The binder covers a mostly helical patch on a DUF86 domain-containing protein from Victivallales. Acidic side chains run across this surface, mixed with aromatic and aliphatic ones, a few positive charges and some loop residues.

The target's sequence is: MNPDINRLEHILKSISRVEETLTVSYDEFICNQDKKDIVFANFAMIGEAAARISDDLQKAHPDVSWKRSIAMRNVLVHNYMAVDYSIVWDTAMDDLPVLKKQIQKILEEISEK

The binder is an antibody Fv, and it starts as: VH: QVQLQESGPGLVKPSETLSLTCTVSGFSVSDRSHHWVRQAPGKGLEWLGVIKSNGKAVYNTPFTSRLTISVDTSKNQFSLKLSSVTAADTAVYYCARMSERVLDHWGQGTLVTVSS VL: EIVLTQSPDFQSVTPKEKVTITCRASQSVTFFLHWYQQKPDQSPKLLIKHTDELVSGIPSRFSGSGSGTDFTLTINSLEAEDAATYYCQQTEELPYTFGQGTKLEIK

Folding the sequences together gives this model.
């Protein structure tokens, strides 16, 4: 069993949860504490799972922004005690779809040659 | 359908302010970041700046003192103002939407000529 | 700021030939390098995003490759309709920048 497979699948599941949560407008998101909490928690889960990806897999895929993925939770906490949810939204719209495609591609490569 | 359309005067006098509006349809202007790009006649593409979902803008370095990008969510529009124009600002101006870190939808462009 | 340098600036090509356009970045853009096609009097059209991902509706004769600082757009059997100016763009970091463009003409 390759433990990186479980970590990659966890990343994809967390991305999907964010995508489902953000099927609303920006204005609806920014005013909804429950959606903010769901998205924040899943960003943290992405960062945690990415941090546990083996060094060998990270070196094999240098086009993936592992540093950015690992630090996702830390980047989102701009103020020591506060989260800027406009940055969370922008990250979800610009960066998460790209990470999703990269993780899917890696899983396809691991499953077969 | 996602669409962007530029509008504004095609002729602006030197030293005055160039003002353009981009009308967005098929999605809310707040849902993505929006960009202005221009192209002088016969020249390449030049990125001017972006307005983010929170209404904050970032400008390309040469334009930081002259360029303002703003959003009007009630009209589903974002706008460009470029002050103190010269003939060097004559260009086709494009608005564009970003998704997945790429400009996936562009307006048709509008030519602005700076001439006395 | 990241400078993108395209080569060549201009190329006159025969239909059915393979065409290669390069884009070099002054520092790494990882894979955030995109290719646009612009025909006269038209807005730019996205061809390839993220180095090598062909956009839906774009003919399969177009492909992209590269990483980091060196990128290539390839047209594998040029059609007459491919006569246009091609631009690379980086979106790794602000300010975003374009290459100077490569104009392709049909012989």
């Amino acid at each position: 069993m390759n433990p990186d497979i479980n970590r990659l699948e966890h990343i994809l599941k967390s991305i999907s949860r964010v995508e489902e949560t953000l099927t609303v407008s920006y204005d609806e998101f920014i005013c909804n504490q429950d959606k903010k909490d769901i998205v924040f928690a899943n960003f943290a889960m992405i960062g945690e799972a990415a941090a546990r990806i083996s060094d060998d897999l990270q070196k094999a895929h240098p086009d993936v922004s592992w540093k950015r993925s690992i630090a996702m939770r830390n980047v989102l906490v701009h103020n020591y005690m506060a989260v800027d949810y406009s940055i969370v939204w922008d990250t979800a719209m610009d960066d998460l779809p790209v990470l999703k495609k990269q993780i899917q591609k890696i899983l396809e490569e691991i499953s077969e040659k | 359908q996602v669409q962007l359309q530029e509008s504004g005067p095609g002729l602006v006098k030197p030293s005055e302010t160039l003002s353009l509006t981009c009308t967005v349809s098929g999605f809310s202007v707040s849902d993505r970041s929006h960009h202005w790009v221009r192209q002088a006649p016969g020249k390449g593409l030049e990125w001017l700046g972006v307005i983010k979902s929170n209404g904050k803008a970032v400008y390309n370095t040469p334009f930081t003192s002259r360029l303002t990008i703003s959003v009007d969510t009630s009209k589903n529009q974002f706008s460009l103002k470029l002050s103190s124009v010269t003939a060097a600002d004559t260009a086709v101006y494009y608005c564009a939407r970003m998704s997945e870190r790429v400009l996936d939808h562009w307006g048709q462009g509008t030519l602005v000529t700076v001439s006395s | 700021e990241i400078v993108l340098t395209q080569s060549p600036d201009f190329q006159s090509v025969t239909p059915k030939e393979k065409v290669t356009i390069t884009c070099r970045a002054s520092q790494s853009v990882t894979f955030f390098l995109h290719w646009y096609q612009q025909k006269p009097d038209q807005s730019p059209k996205l061809l390839i995003k993220h180095t090598d991902e062909l956009v839906s509706g774009i003919p399969s004769r177009f492909s992209g490759s590269g990483s980091g600082t060196d990128f290539t757009l390839t047209i594998n059997s040029l059609e007459a309709e491919d006569a246009a100016t091609y631009y690379c763009q980086q979106t790794e970091e602000l300010p975003y920048t374009f290459g100077q463009g490569t104009k392709l003409e049909i012989k």

Every structure here is a computed model, and every outcome is a prediction drawn from such models, with nothing measured. Numbering runs sequentially along each chain and follows no antibody scheme. Binder residues carry VH or VL, and all others belong to the target.

What does VH E100D do to recognition? The glutamate, in CDR-H3, makes a backbone-to-backbone hydrogen bond with M93, rests against P97 and forms a salt bridge with K101. Predicted recognition suffers badly, so the start remains the working design. The mutant has no reliable binding pose. Aspartate keeps the charge but is one carbon shorter, which suggests that reach matters.

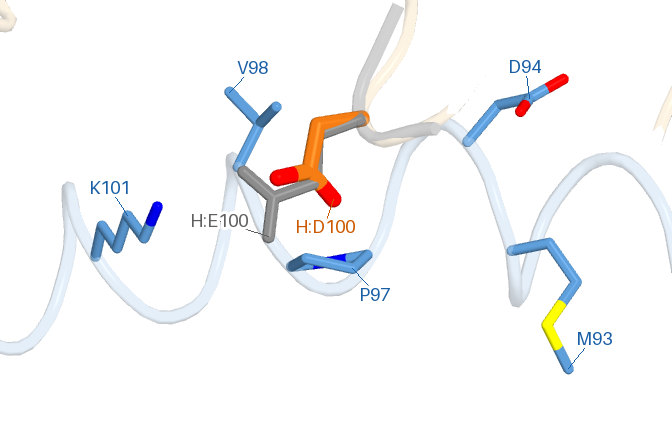
VH E100D near M93, P97 and K101, with the old side chain gray, the new one orange and target residues blue. Each close-up shows one of several predicted models, with close polar atoms joined by dashes; the text counts only contacts that most of the models share.

Should the combination of VH S30I, K52G and S53R with VL D52S be avoided? Both serines lie against Y26, and VH S53 hydrogen-bonds to D90. VH K52 only grazes D90, as VL D52 does K105. Yes, predicted binding drops steeply. No convincing complex forms, and the blame cannot be assigned to any one mutation.

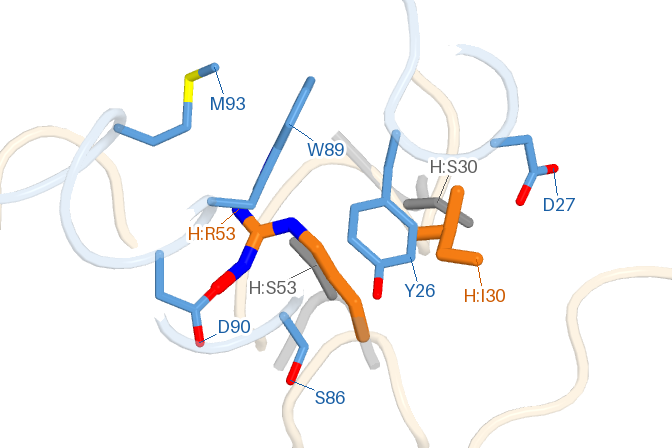
VH S53R and S30I beside Y26, W89 and D90.

Do VH K52H, S53M, M98H and E100W together help or hurt? VH K52 and M98 brush D90 and D94 respectively, VH S53 meets Y26 and D90, and VH E100 holds M93, P97 and K101. They hurt predicted binding severely, leaving the binder's placement uncertain. Losing the glutamate is a plausible cause, given its sensitivity to shortening, but the other mutations may contribute.

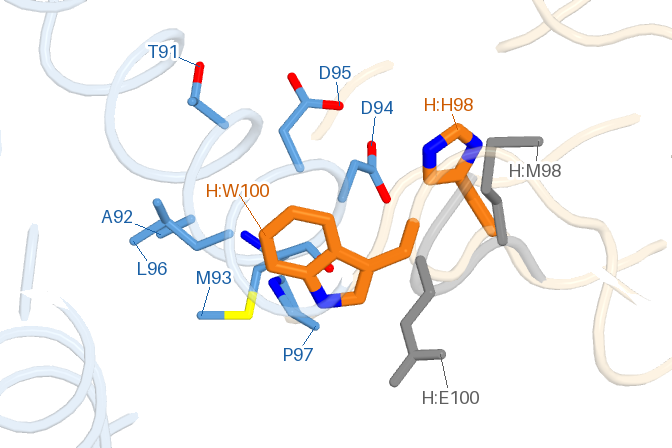
VH E100W and M98H, overlaid on the earlier design's pose, near M93, D94 and P97.

Does the VL F32Y mutant lose affinity? This CDR-L1 phenylalanine only skims R68 and V98. No, predicted affinity is about the same, and the working design stays. Tyrosine sits more closely against both residues, but the added contact brings no evident benefit.

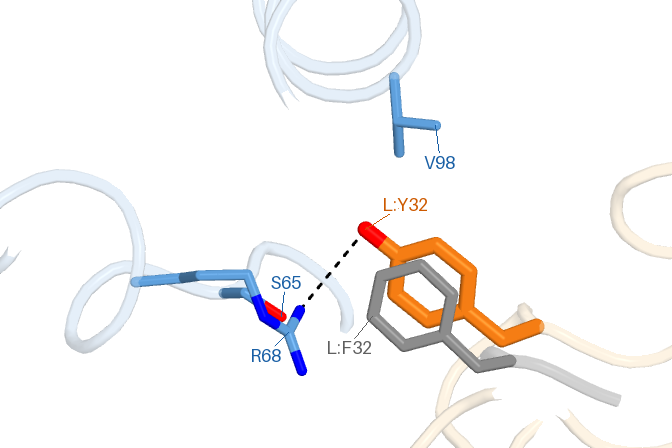
VL F32Y with S65, R68 and V98.

How does recognition respond to VH N54L and M98H plus VL E53W and E92H? VH N54 hydrogen-bonds to S86 and VH M98 grazes D94, while VL E53 and E92 form salt bridges with K101 and R68 respectively. Predicted recognition is far poorer, with no dependable pose. Removing two acidic partners of the target's positive charges is probably costly, though this mutant isolates neither.

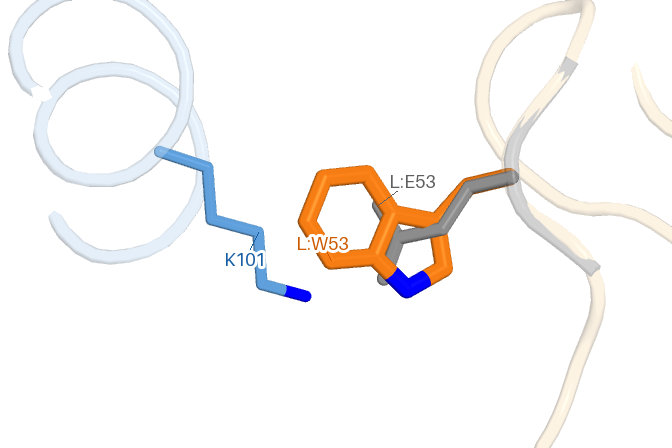
VL E53W beside K101, overlaid on the earlier design's pose.

Is VH S53I one to avoid? The serine, in CDR-H2, touches Y26 and hydrogen-bonds to D90. Not necessarily: it is neutral in the prediction, and is not kept. Isoleucine nestles against Y26, W89 and D90 without the hydrogen bond, while VH S30 loses Y26 and VH N54 loses S86. The new packing may roughly repay those losses.

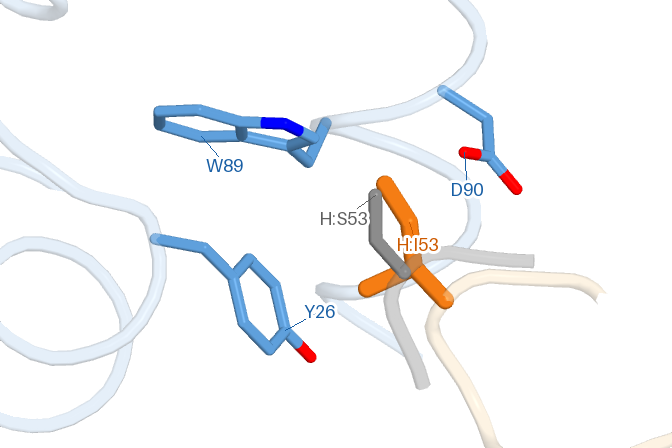
VH S53I among Y26, W89 and D90.

Does VH S53K hurt or help? It replaces the same serine, with its contacts to Y26 and D90. It hurts predicted binding, and no clear pose emerges. Lysine might seem a natural partner for D90, but a long, charged chain may fit poorly beside the aromatic Y26 and W89.

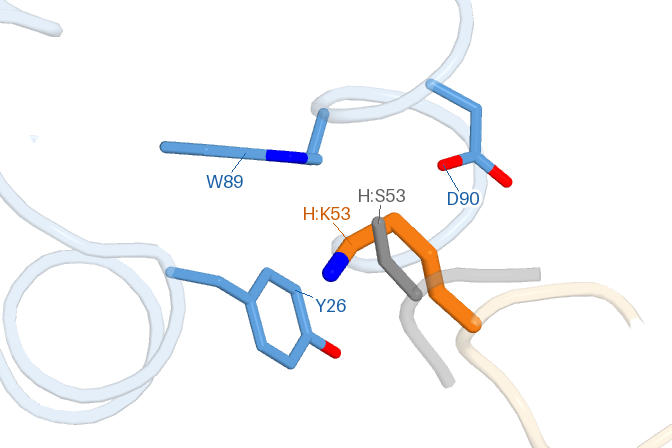
VH S53K among Y26, W89 and D90.

Is affinity lost with VL F32I? The phenylalanine makes only glancing contact with R68 and V98. No, predicted affinity rises, and this becomes the working design. Isoleucine settles against V98, VH R101 also reaches V98, and VL D52 gains a salt bridge with K105. The smaller side chain may let neighbouring loops sit differently.

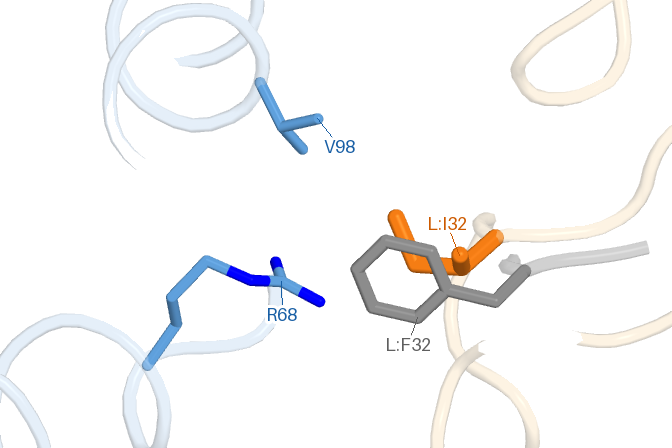
VL F32I with R68 and V98.

What is the effect of VL F31V on recognition? In the working design, this phenylalanine lies against V98 and Q102. Predicted recognition improves, and the mutation is carried forward. Valine touches D63 instead, and VH R101 loses its contact with V98. A compact residue may suit this spot better, though the contacts alone do not explain the gain.

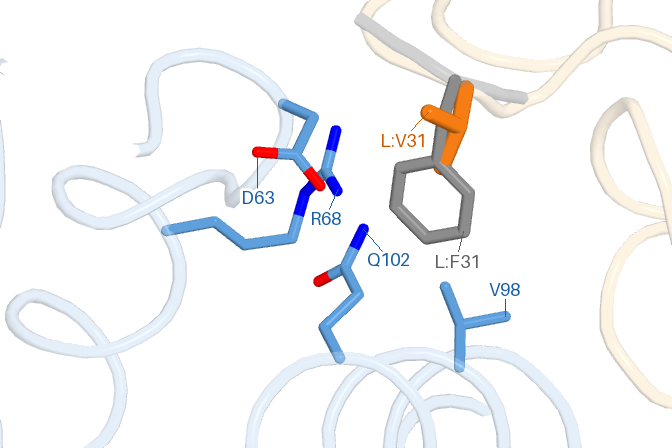
VL F31V with D63, V98 and Q102.

Should the reversal VL I32F be avoided? With valine next door, the isoleucine now scarcely reaches V98. No, it boosts predicted binding, and the working design becomes the start plus VL F31V alone. The restored ring presses on V98, although the salt bridge from VL D52 to K105 goes. The two CDR-L1 positions appear coupled: phenylalanine beats isoleucine here once its neighbour is small.

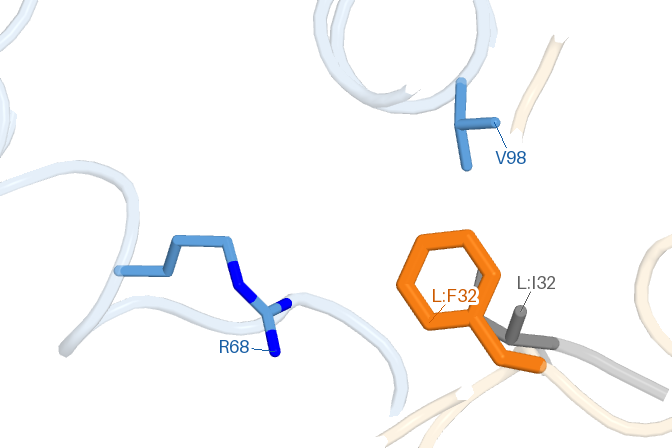
VL I32F with R68 and V98.

What happens to recognition with VH S30Y, D31V and S53F plus VL T30K? Both serines touch Y26, VH S53 bonds to D90, and VL T30 rests on D63. VH D31 hydrogen-bonds to the backbone of Y26 and, through its own backbone, to W89. Predicted recognition falls sharply, without a trustworthy pose. Two new rings may crowd Y26 just as the aspartate's side-chain bond disappears, but these effects cannot be separated.

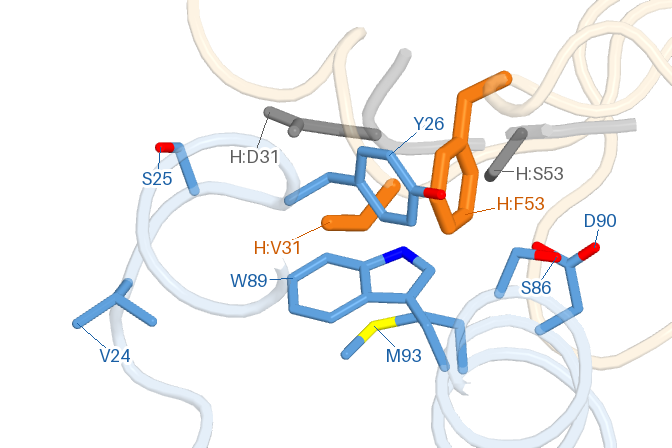
VH D31V and S53F, overlaid on the earlier design's pose, near Y26, W89 and D90.

Does VH E100D cost affinity in the current working design? Here the glutamate contacts M93, P97 and K101 as before, and adds a backbone hydrogen bond to D94. Yes, predicted affinity again drops greatly. Aspartate keeps M93 and P97 but loses the D94 bond and the K101 salt bridge, supporting the idea that it is too short.

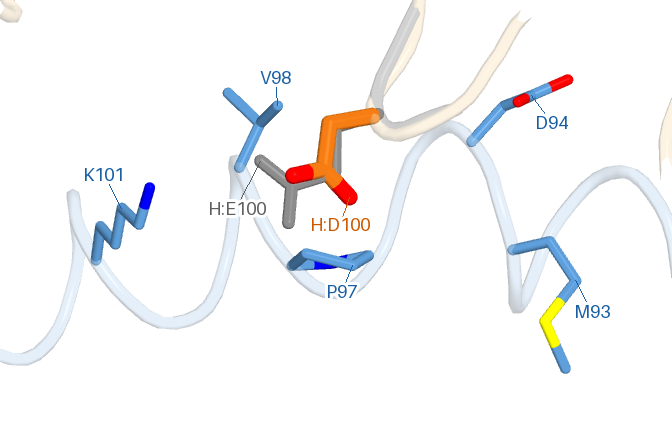
VH E100D with M93, D94, P97 and K101.

How does VL T30K alone affect recognition? The threonine sits against D63 in a target loop. Predicted recognition looks essentially the same, so the working design is unchanged. Lysine touches D63 and S65 but brings its positive charge near R68. VL E92 also loses a backbone hydrogen bond to R68, while VL E53 gains packing against K101, so gains and losses may cancel.

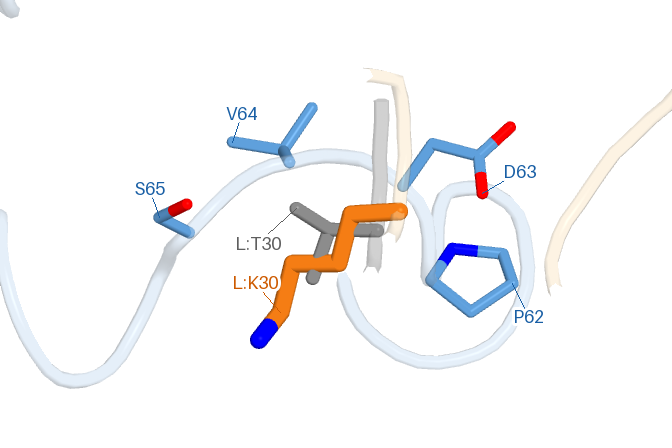
VL T30K beside the loop from P62 to S65.

Should we steer clear of VH S30K? This CDR-H1 serine leans on Y26. Yes, predicted binding drops. Yet lysine keeps Y26 and adds a salt bridge with D27, and VL gains contacts with D63, K101 and K105. These contacts do not explain the loss, a reminder that an extra salt bridge guarantees nothing.

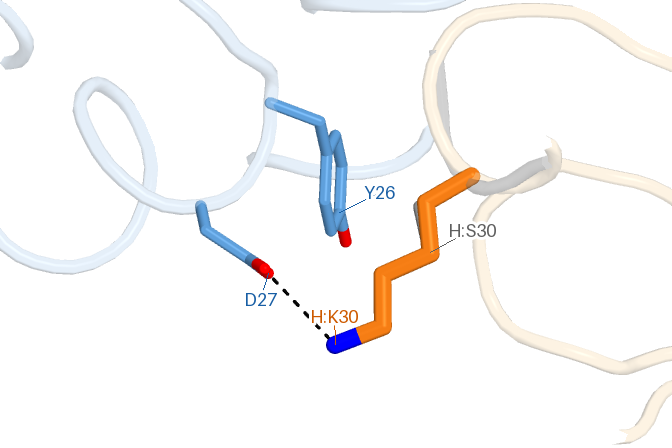
VH S30K with Y26 and D27.

Do VH S33T, S53T and S99D with VL T30K help or hurt? VH S33 grazes D94, VH S99 grazes M93 and D94, VH S53 meets Y26 and D90, and VL T30 touches D63. They help predicted binding, and all four enter the working design. VH T53 gives up Y26 but keeps the D90 hydrogen bond, packs against D90 and adds a bond to the backbone of S86. VH T33 and D99 stay in light contact, while VL K30 touches D63 and S65. The extra hydrogen bond is an appealing explanation, but no mutant isolates it.

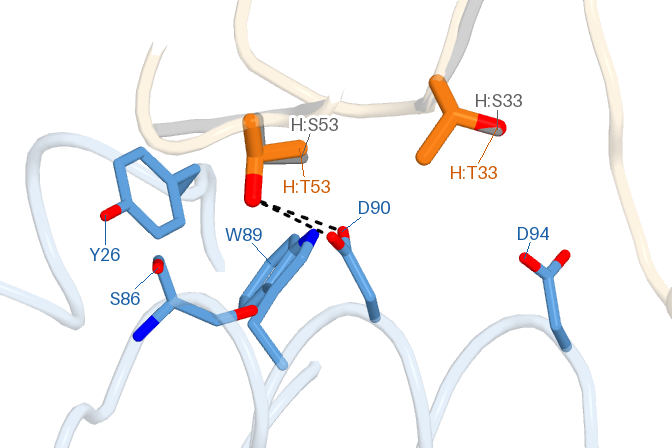
VH S53T and S33T with S86, D90 and D94.

Does a mutant with VH R32M and VL F32W, D52F and E53Q lose affinity? VH R32 lies against M93, VL F32 against V98, and VL E53 pairs with K101, while VL D52 has no steady partner. Yes, predicted affinity is much lower, and the model finds no settled pose. An oversized tryptophan or the missing salt bridge could be responsible, as could the other mutations.

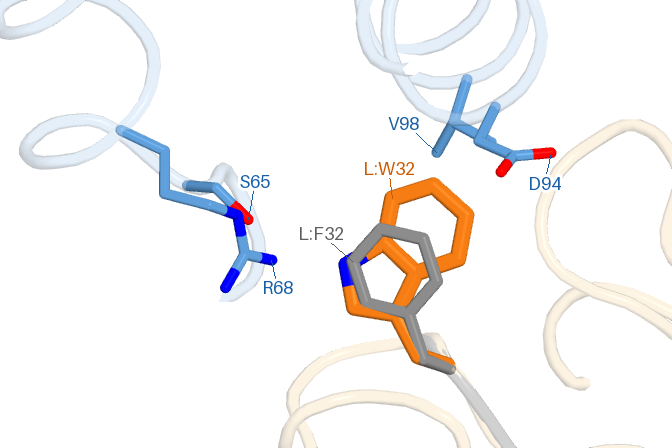
VL F32W, overlaid on the earlier design's pose, near R68 and V98.

What does VH K52Y mean for recognition? This CDR-H2 lysine only just reaches D90. Predicted recognition suffers greatly, with no reliable pose, so the lysine stays. Such a light contact does not account for the loss. Its charge may complement the acidic surface, or a ring may disturb the loop.

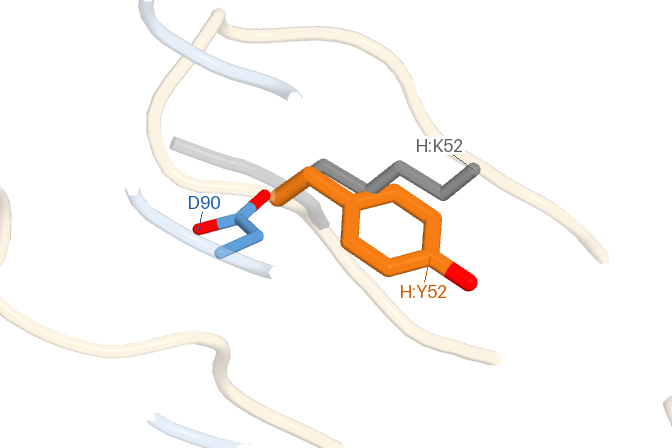
VH K52Y beside D90, overlaid on the earlier design's pose.

The best design overall carries VH S33T, S53T and S99D with VL T30K and F31V. It is predicted to bind far better than the start, with a confidently modelled interface.

Its sequence is: VH: QVQLQESGPGLVKPSETLSLTCTVSGFSVSDRTHHWVRQAPGKGLEWLGVIKTNGKAVYNTPFTSRLTISVDTSKNQFSLKLSSVTAADTAVYYCARMDERVLDHWGQGTLVTVSS VL: EIVLTQSPDFQSVTPKEKVTITCRASQSVKVFLHWYQQKPDQSPKLLIKHTDELVSGIPSRFSGSGSGTDFTLTINSLEAEDAATYYCQQTEELPYTFGQGTKLEIK

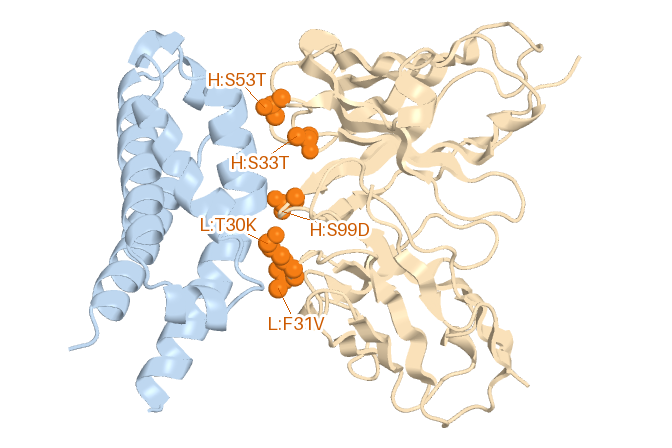
The whole final complex, with the target pale blue, the binder pale orange and side chains that differ from the start as orange spheres.

The predictions favor a binder whose CDR-H3 holds the target's helix around M93 to P97. VH E100 bonds through its backbone to M93 and D94 and rests on P97, while VH R101 pairs with D95. Glutamate is strongly preferred to aspartate at VH 100, although its K101 salt bridge is absent from the final model. Nearby, VH D31 hydrogen-bonds to Y26 and W89, VH R32 covers M93, and VH M98 lies against D94. At VH 53, a small hydroxyl side chain suits D90, and isoleucine is tolerated.

On the VL side, the favored arrangement has glutamates at VL 53 and 92 facing K101 and R68, a compact valine at VL 31, and VL F32 and H50 against V98. The predictions argue against shortening VH E100, putting lysine at VH 30 or 53, and replacing VH K52 with tyrosine. They also disfavor the combinations that bring bulky side chains into this interface while removing its polar contacts.